The target is a DNA transformation protein: MSVSNDFLEYILDQFSAWDDVSTQRMFGGAGLYRHGKMFGLVFDDVAYLKVDETNRGKYEESGSSPFKPFPERPTSVSYFEIPADILEDPEELIEWSAESLSIQQKRK

The starting binder is a nanobody: EVQLVESGGGLVQPGRSLTLSCAASGFTISGELMGWYRQAPGKQRELVAAIFGDGTRYADSVKGRFTISRDNAKNSIYLQMNSLRPEDTALYYCAALVLSRSGFYWGQGTQVTVSS

Computed backbone of the complex, before any changes:
């Protein structure tokens, strides 16, 4: 369970037009941060964004799976896999990521 | 407000056991990814064990000897360390990826020294 340097570089390149994106590694993956708030995460070379009831529908319609820290277990968290077509389109990626950041900014 | 406080470290002889505790405050641990790291002198910090839901993971060097567990009522995790070896000597840190708070958190560490 880890994230490759090449994949993390790709992710950061996709965010190049969105300032102040940074990463922090822990538990073999990485958290994605902007302005000090974690809006996404990367594990096993799969990228995920924070989801709640306001944005969950489009992830489910895309067939995205929720993040499972231990894949052999049914337990999951409210981070969903970024659809490939969104990840490959920096403008849409930033739009979806801004929604996730907004969810985290509303939490105190 | 998030705090992780480790306890239970000490000096023990090889082959003996210790139990480390980590009490969490400022969040509820039951839905979070938690674990133990250790850092020996002159070495990089390494993941020892992790727990999320019913799942656990261990470093190869401790499998079969160490057991991580969680007590939701006490909002705490534990590391049972059996058959301790001198190479287990390290500062042990409690760690959490608190997904509800969007952050990684560390405790201050508790020293474990295994020496004859």
């Amino acid at each position: 369970m880890s994230v490759s340097n090449d994949f993390l570089e790709y992710i950061l390149d996709q965010f190049s037009a969105w300032d102040d994106v940074s990463t922090q590694r822990m538990f073999g993956g990485a958290g994605l941060y902007r302005h000090g708030k974690m809006f996404g995460l990367v594990f096993d070379d799969v990228a995920y964004l924070k989801v709640d009831e306001t944005n969950r529908g489009k992830y489910e319609e895309s067939g995205s799976s929720p993040f499972k820290p231990f894949p052999e277990r049914p337990t999951s968290v409210s981070y969903f896999e970024i659809p490939a077509d969104i990840l490959e389109d920096p403008e849409e990626l930033i739009e979806w990521s801004a929604e996730s950041l907004s969810i985290q900014q509303k939490r105190k | 407000e998030v705090q992780l406080v480790e306890s239970g470290g000490g000096l023990v002889q090889p082959g003996r056991s210790l139990t480390l505790s980590c009490a969490a405050s400022g969040f509820t641990i039951s839905g979070e990814l938690m674990g133990w790291y250790r850092q020996a002198p002159g070495k990089q910090r390494e993941l020892v064990a992790a727990i999320f839901g019913d799942g656990t993971r261990y470093a190869d060097s401790v499998k079969g000897r160490f057991t991580i567990s969680r007590d939701n009522a006490k909002n705490s995790i534990y590391l049972q360390m059996n058959s301790l070896r001198p190479e287990d000597t390290a500062l042990y840190y409690c760690a959490a990826l608190v997904l509800s708070r969007s952050g990684f958190y560390w405790g201050q560490g508790t020293q474990v020294t295994v020496s004859s």

The site is a largely hydrophobic stretch of target strands and loops. Target Phe27 is surrounded by binder Leu33, Tyr37, Leu47, Ala50 and Leu97, with Tyr37 also hydrogen bonding to its backbone. CDR2 lies against the target loop bearing Pro69 and Phe70, while CDR3 covers strand residues including Met26, Met38, Phe43 and Tyr79.

Numbering runs sequentially along each chain and follows no antibody scheme. Every structure here is predicted, and each verdict on binding is computed from those models, not measured. Each step alters the incumbent, the best design so far.

The first step, F104Y in CDR3, gives a poorer predicted binder. Binder Phe104 rests against target Gln24 and Met26, whereas the tyrosine variant cannot be placed on the target with confidence. The added hydroxyl may be hard to accommodate against this strand, but there is no reliable model in which to check.

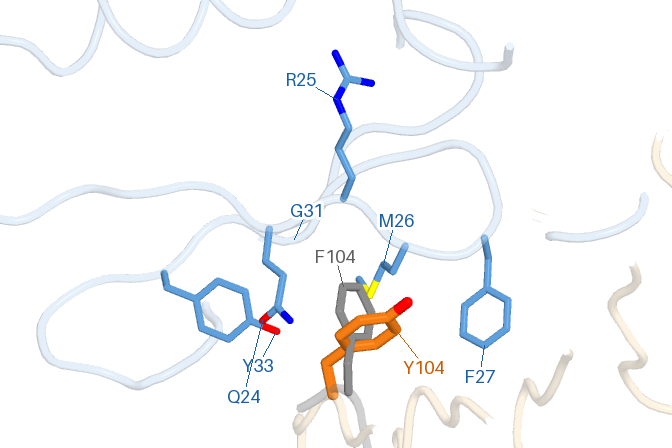
F104Y, with the old side chain in gray, the new one in orange, and target residues including Gln24 and Met26 in blue. Only one of the repeated predictions is pictured each time, with dashes for its possible hydrogen bonds; a bond that most other predictions lack is treated as absent in the text.

With G35L in CDR1, predicted affinity falls. The glycine only grazes target Phe27, and the leucine version yields no trustworthy complex. A plausible reading is that leucine takes up room needed by the target's ring or by the binder residues around it.

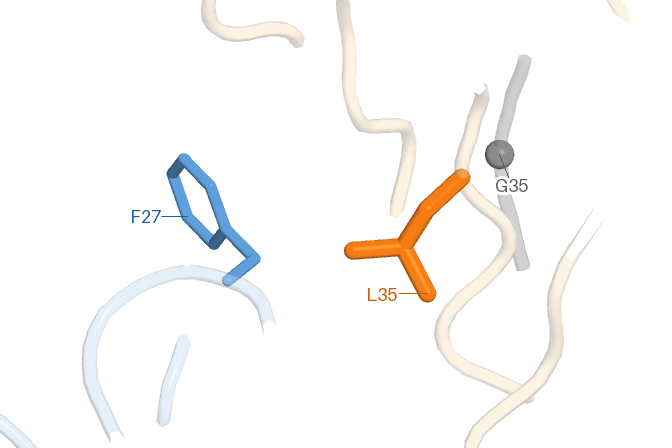
G35L beside target Phe27.

Next comes F52L in CDR2, which is predicted to bind worse. Binder Phe52 lies against target Pro69, Phe70 and Thr75; with leucine, the docking becomes uncertain. Aromatic rings often stack well on proline and on each other, so the flat face is probably what is missed.

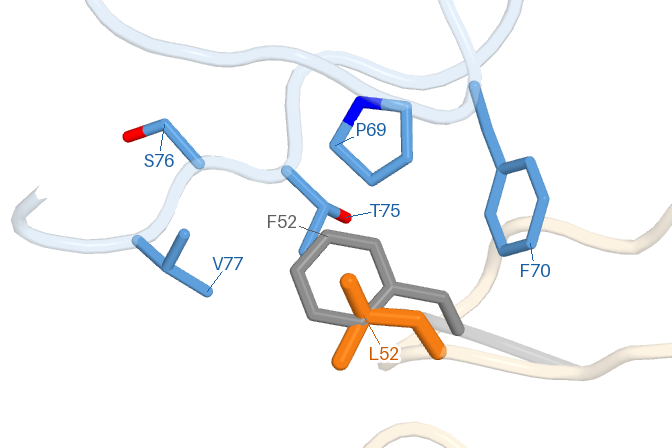
F52L near target Pro69, Phe70 and Thr75.

S102G, in CDR3, makes a far better predicted binder and becomes the incumbent. The serine hydrogen bonds to target Gln104, while glycine gives up that bond and merely brushes target Met38, Tyr79 and Gln104. Elsewhere, binder Leu97 now reaches target Leu41. Removing the side chain, or freeing the backbone, may let the loop settle into hydrophobic packing worth more than the hydrogen bond.

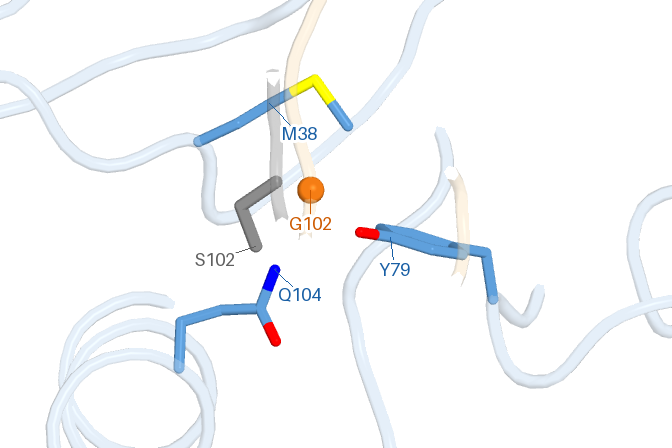
S102G with target Met38, Tyr79 and Gln104.

On that background, L97V in CDR3 makes predicted affinity fall sharply. Binder Leu97 spans target Phe27, Met38, Leu41 and Phe43, but valine meets only Met26 and Phe27. Target Met38 picks up a backbone hydrogen bond from binder Gly102 and contact with binder Phe104, without making up the loss. Valine, a carbon shorter and branched next to the backbone, seems unable to reach across the patch.

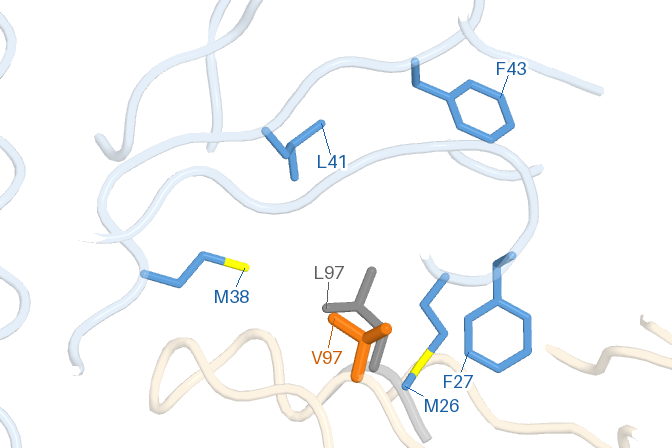
L97V among target Met26, Phe27, Met38, Leu41 and Phe43.

The CDR1 change L33F is predicted to bind worse. In the incumbent, Leu33 touches target Phe27 and Phe70; phenylalanine keeps both and adds Pro69, and the backbone of binder Gly102 gains a hydrogen bond to target Gln104. However, binder Phe52 loses target Thr75 and Val77, and binder Arg57 loses its salt bridge to target Glu72. The larger ring appears to gain its contact at the expense of CDR2.

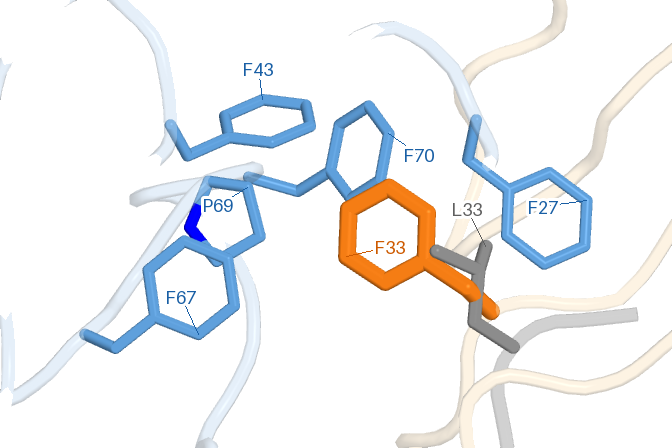
L33F facing target Phe27, Pro69 and Phe70.

A95G, at the base of CDR3, is a far poorer predicted binder. The alanine sits against target Met26 and Phe27, and without its methyl group no convincing binding mode emerges. Glycine could both leave a cavity and loosen the backbone that supports the loop.

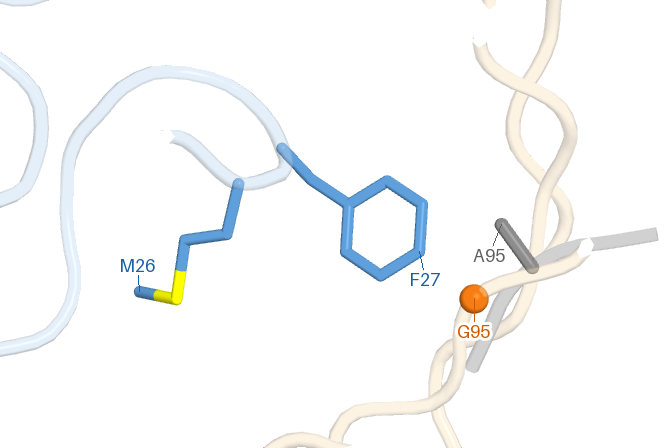
A95G next to target Met26 and Phe27.

Predicted affinity falls with L97I. Like valine, isoleucine contacts target Met26 and Phe27 and lets go of Met38, Leu41 and Phe43. A new backbone hydrogen bond from binder Leu99 to target Tyr79, and contact between binder Phe104 and target Met38, do not compensate. Since isoleucine and leucine are the same size, the position of the branch seems to matter.

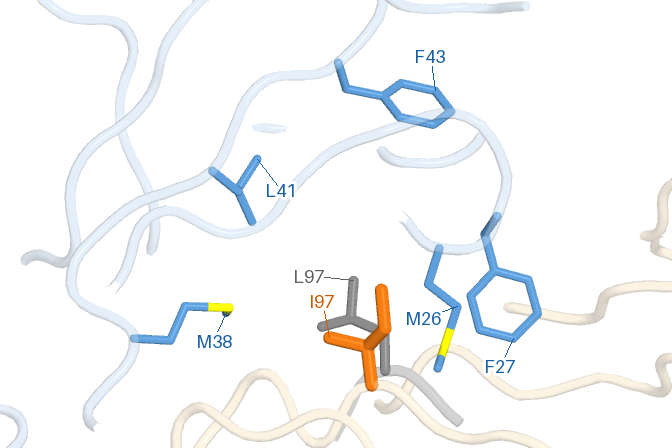
L97I with target Met26, Phe27, Met38, Leu41 and Phe43.

Y105W, at the end of CDR3, leaves predicted affinity about level, and the incumbent stays. The tyrosine only skims target Met26, and tryptophan makes no consistent contact, while binder Ala95 slips off Met26. This position probably contributes too little to the interface for the choice of ring to count.

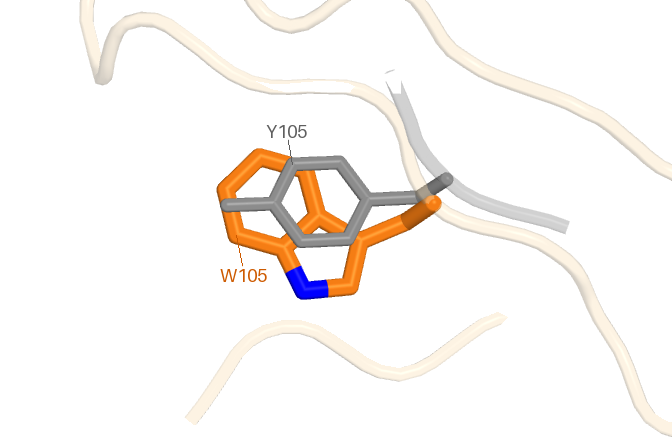
Y105W, with no target residue near enough to draw.

After R57T in CDR2, the design is predicted to bind far worse. Binder Arg57 lies along target Phe70 and forms a salt bridge with target Glu72, which suits a long aliphatic stem ending in a positive charge. Threonine holds on to neither. Binder Leu97 also loses target Leu41 and Phe43, suggesting that the arginine helps seat the whole nanobody.

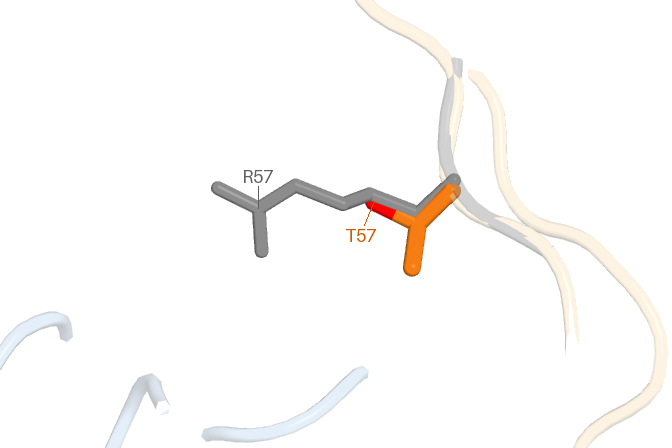
R57T, with the old binder laid onto the new pose and no target residue close enough to draw.

L97K produces a far poorer predicted binder. Leucine's contacts with target Phe27, Met38, Leu41 and Phe43 give way to a complex too uncertain to interpret. Lysine has the length, but it would presumably bury a charge among nonpolar side chains that cannot replace its hydration.

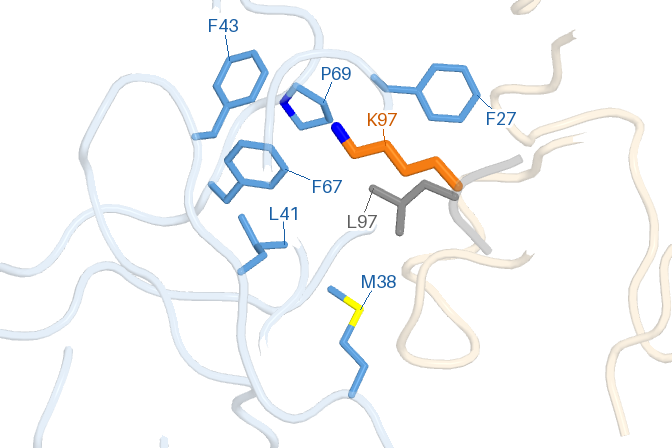
L97K amid target Phe27, Met38, Leu41 and Phe43.

F52L, now in the presence of Gly102, is predicted to bind worse than the incumbent. This time the model is readable: leucine keeps target Pro69, Phe70 and Thr75 but misses Val77. Binder Ala95 also parts from target Met26, and binder Leu97 from target Leu41. The broader ring seems to cover this loop more fully and to steady the packing beyond it.

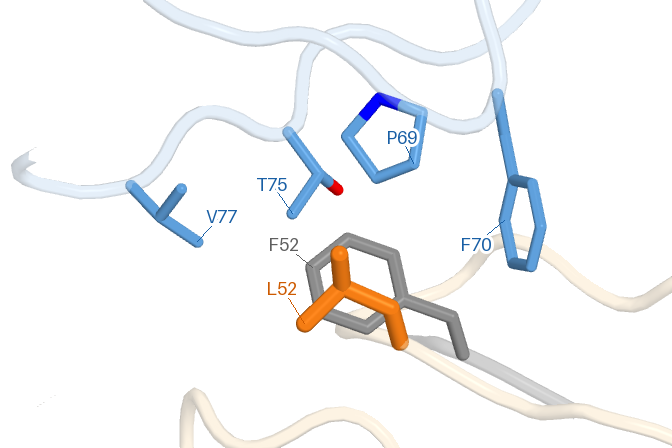
F52L against target Pro69, Phe70, Thr75 and Val77.

With R57I, predicted affinity falls steeply. Isoleucine cannot make the salt bridge to target Glu72 and scarcely reaches Phe70. Binder Phe52 loses target Val77, and binder Tyr37 and Ala95 both lose target Met26. A polar and a nonpolar replacement have now fared alike, which points to arginine's reach and charge, although these changes cannot separate the two.

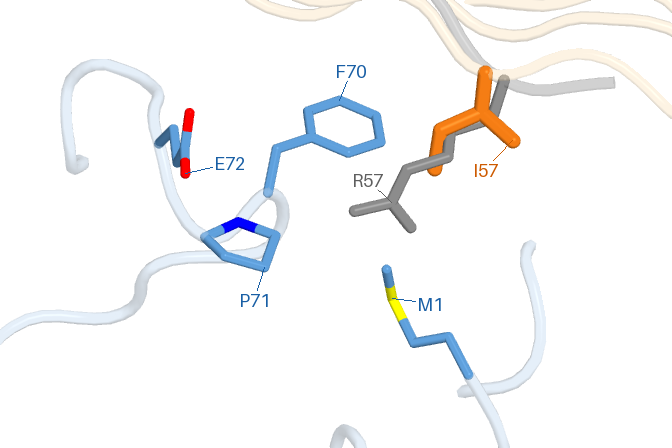
R57I near target Phe70, Pro71 and Glu72.

The next step is L99F in CDR3, and predicted affinity rises. In the incumbent, Leu99 contacts only target Val77. Phenylalanine extends to target Leu41, Phe67, Pro69 and Tyr79 as well, and its backbone hydrogen bonds to Tyr79. The ring appears to fill a hydrophobic recess that leucine leaves partly empty.

Nearby packing rearranges: target Met26 trades binder Tyr37 and Ala95 for Leu97, and binder Phe104 trades target Ala30 for Phe27. The new incumbent carries both S102G and L99F.

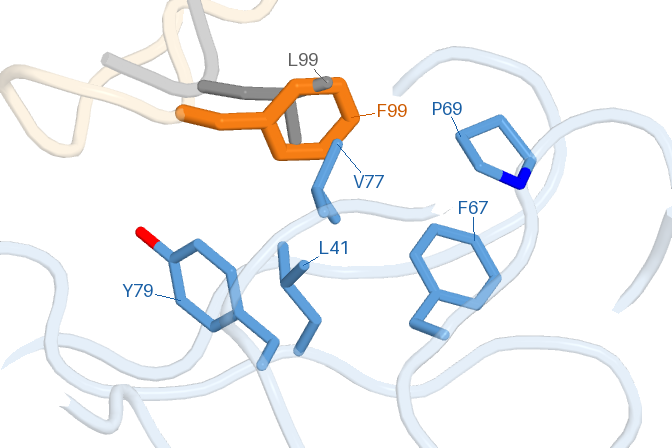
L99F among target Leu41, Phe67, Pro69, Val77 and Tyr79.

A95F is a poorer predicted binder. The alanine by now only brushes target Phe27, and phenylalanine makes fuller contact with it. But binder Tyr37 and Leu97 lose their packing against that same ring, and binder Leu33 loses target Phe70. Taken with the glycine result, this suggests that a methyl is enough to support the site without crowding it.

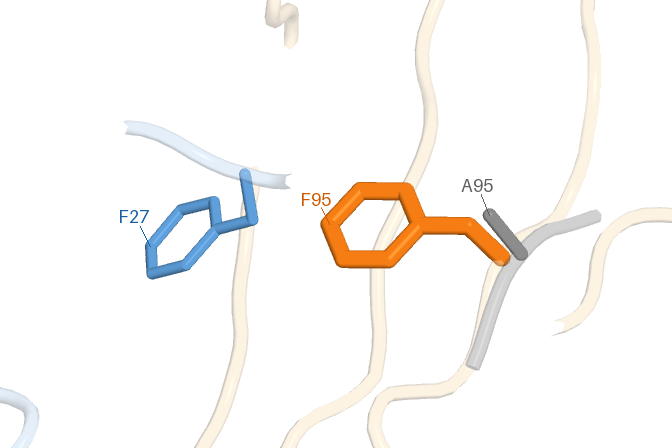
A95F beside target Phe27.

The F99I variant is predicted to bind far worse. Isoleucine retains only target Val77, giving up the rest of the ring's contacts and the backbone hydrogen bond to target Tyr79. Binder Tyr37 and Phe104 gain some packing, but binder Ala50 loses target Phe27 and binder Leu97 loses target Met26 and Leu41. As with leucine here, a smaller aliphatic side chain seems unable to fill the recess.

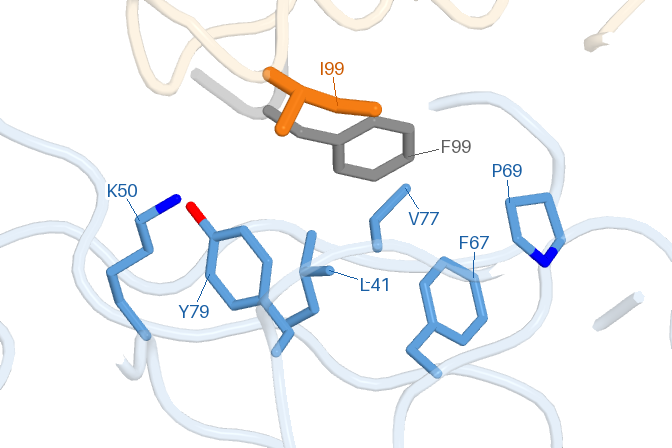
F99I with target Leu41, Phe67, Pro69, Val77 and Tyr79.

With G102L, predicted affinity falls. Glycine's glancing contacts with target Met38, Tyr79 and Gln104 are exchanged for equally faint ones with target Tyr33 and Lys37. Binder Leu97 loses target Leu41, the contact that appeared when serine was removed. Both serine and leucine may therefore keep CDR3 from settling as it does with glycine.

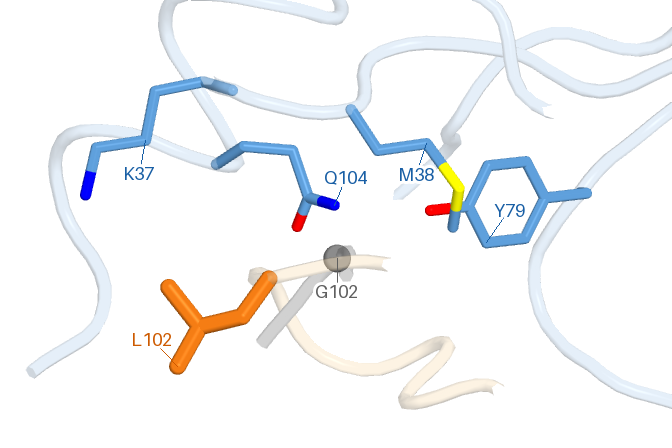
G102L near target Lys37, Met38, Tyr79 and Gln104.

The best design overall carries L99F and S102G. It is a far better predicted binder than the start, and its interface is modelled with confidence.

Its sequence is: EVQLVESGGGLVQPGRSLTLSCAASGFTISGELMGWYRQAPGKQRELVAAIFGDGTRYADSVKGRFTISRDNAKNSIYLQMNSLRPEDTALYYCAALVFSRGGFYWGQGTQVTVSS

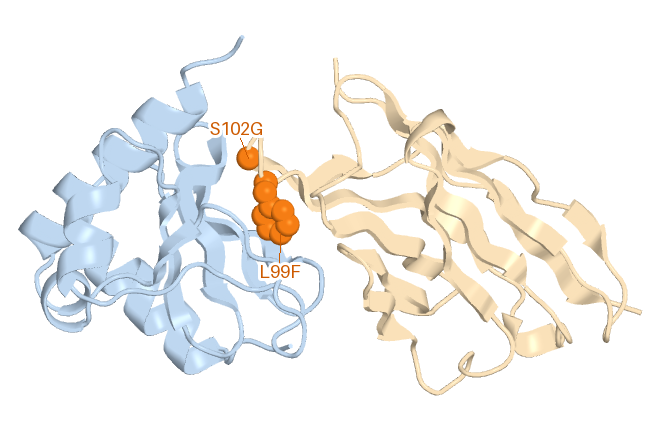
The final complex, with the target in pale blue, the binder in pale orange, and the side chains that differ from the start as orange spheres.

Against this target, the predictions favor closely fitted hydrophobic packing from CDR3. Binder position 97 does best with leucine, which spans the patch from target Met26 and Phe27 to Met38, Leu41 and Phe43. Position 99 does best with phenylalanine, reaching target Leu41, Phe67, Pro69, Val77 and Tyr79. Glycine is preferred at 102, even at the cost of a hydrogen bond.

In CDR2, they favor an aromatic Phe52 over the target's Pro69 and Phe70 loop, and a long, positive Arg57 paired with target Glu72. The final model also has a salt bridge from binder Asp54 to target Arg73, and binder Tyr37, Leu47 and Ala50 around target Phe27, though no step tests those positions.

The predictions argue against extra bulk around target Phe27 at binder positions 33, 35 and 95, and against removing the methyl at 95. They also disfavor β-branched residues at 57, 97 and 99, lysine at 97, and tyrosine in place of phenylalanine at 104, whereas 105 tolerates either tyrosine or tryptophan. A larger side chain is worth having where it appears to fill vacant space, and any contact it gains must be weighed against what its neighbors lose.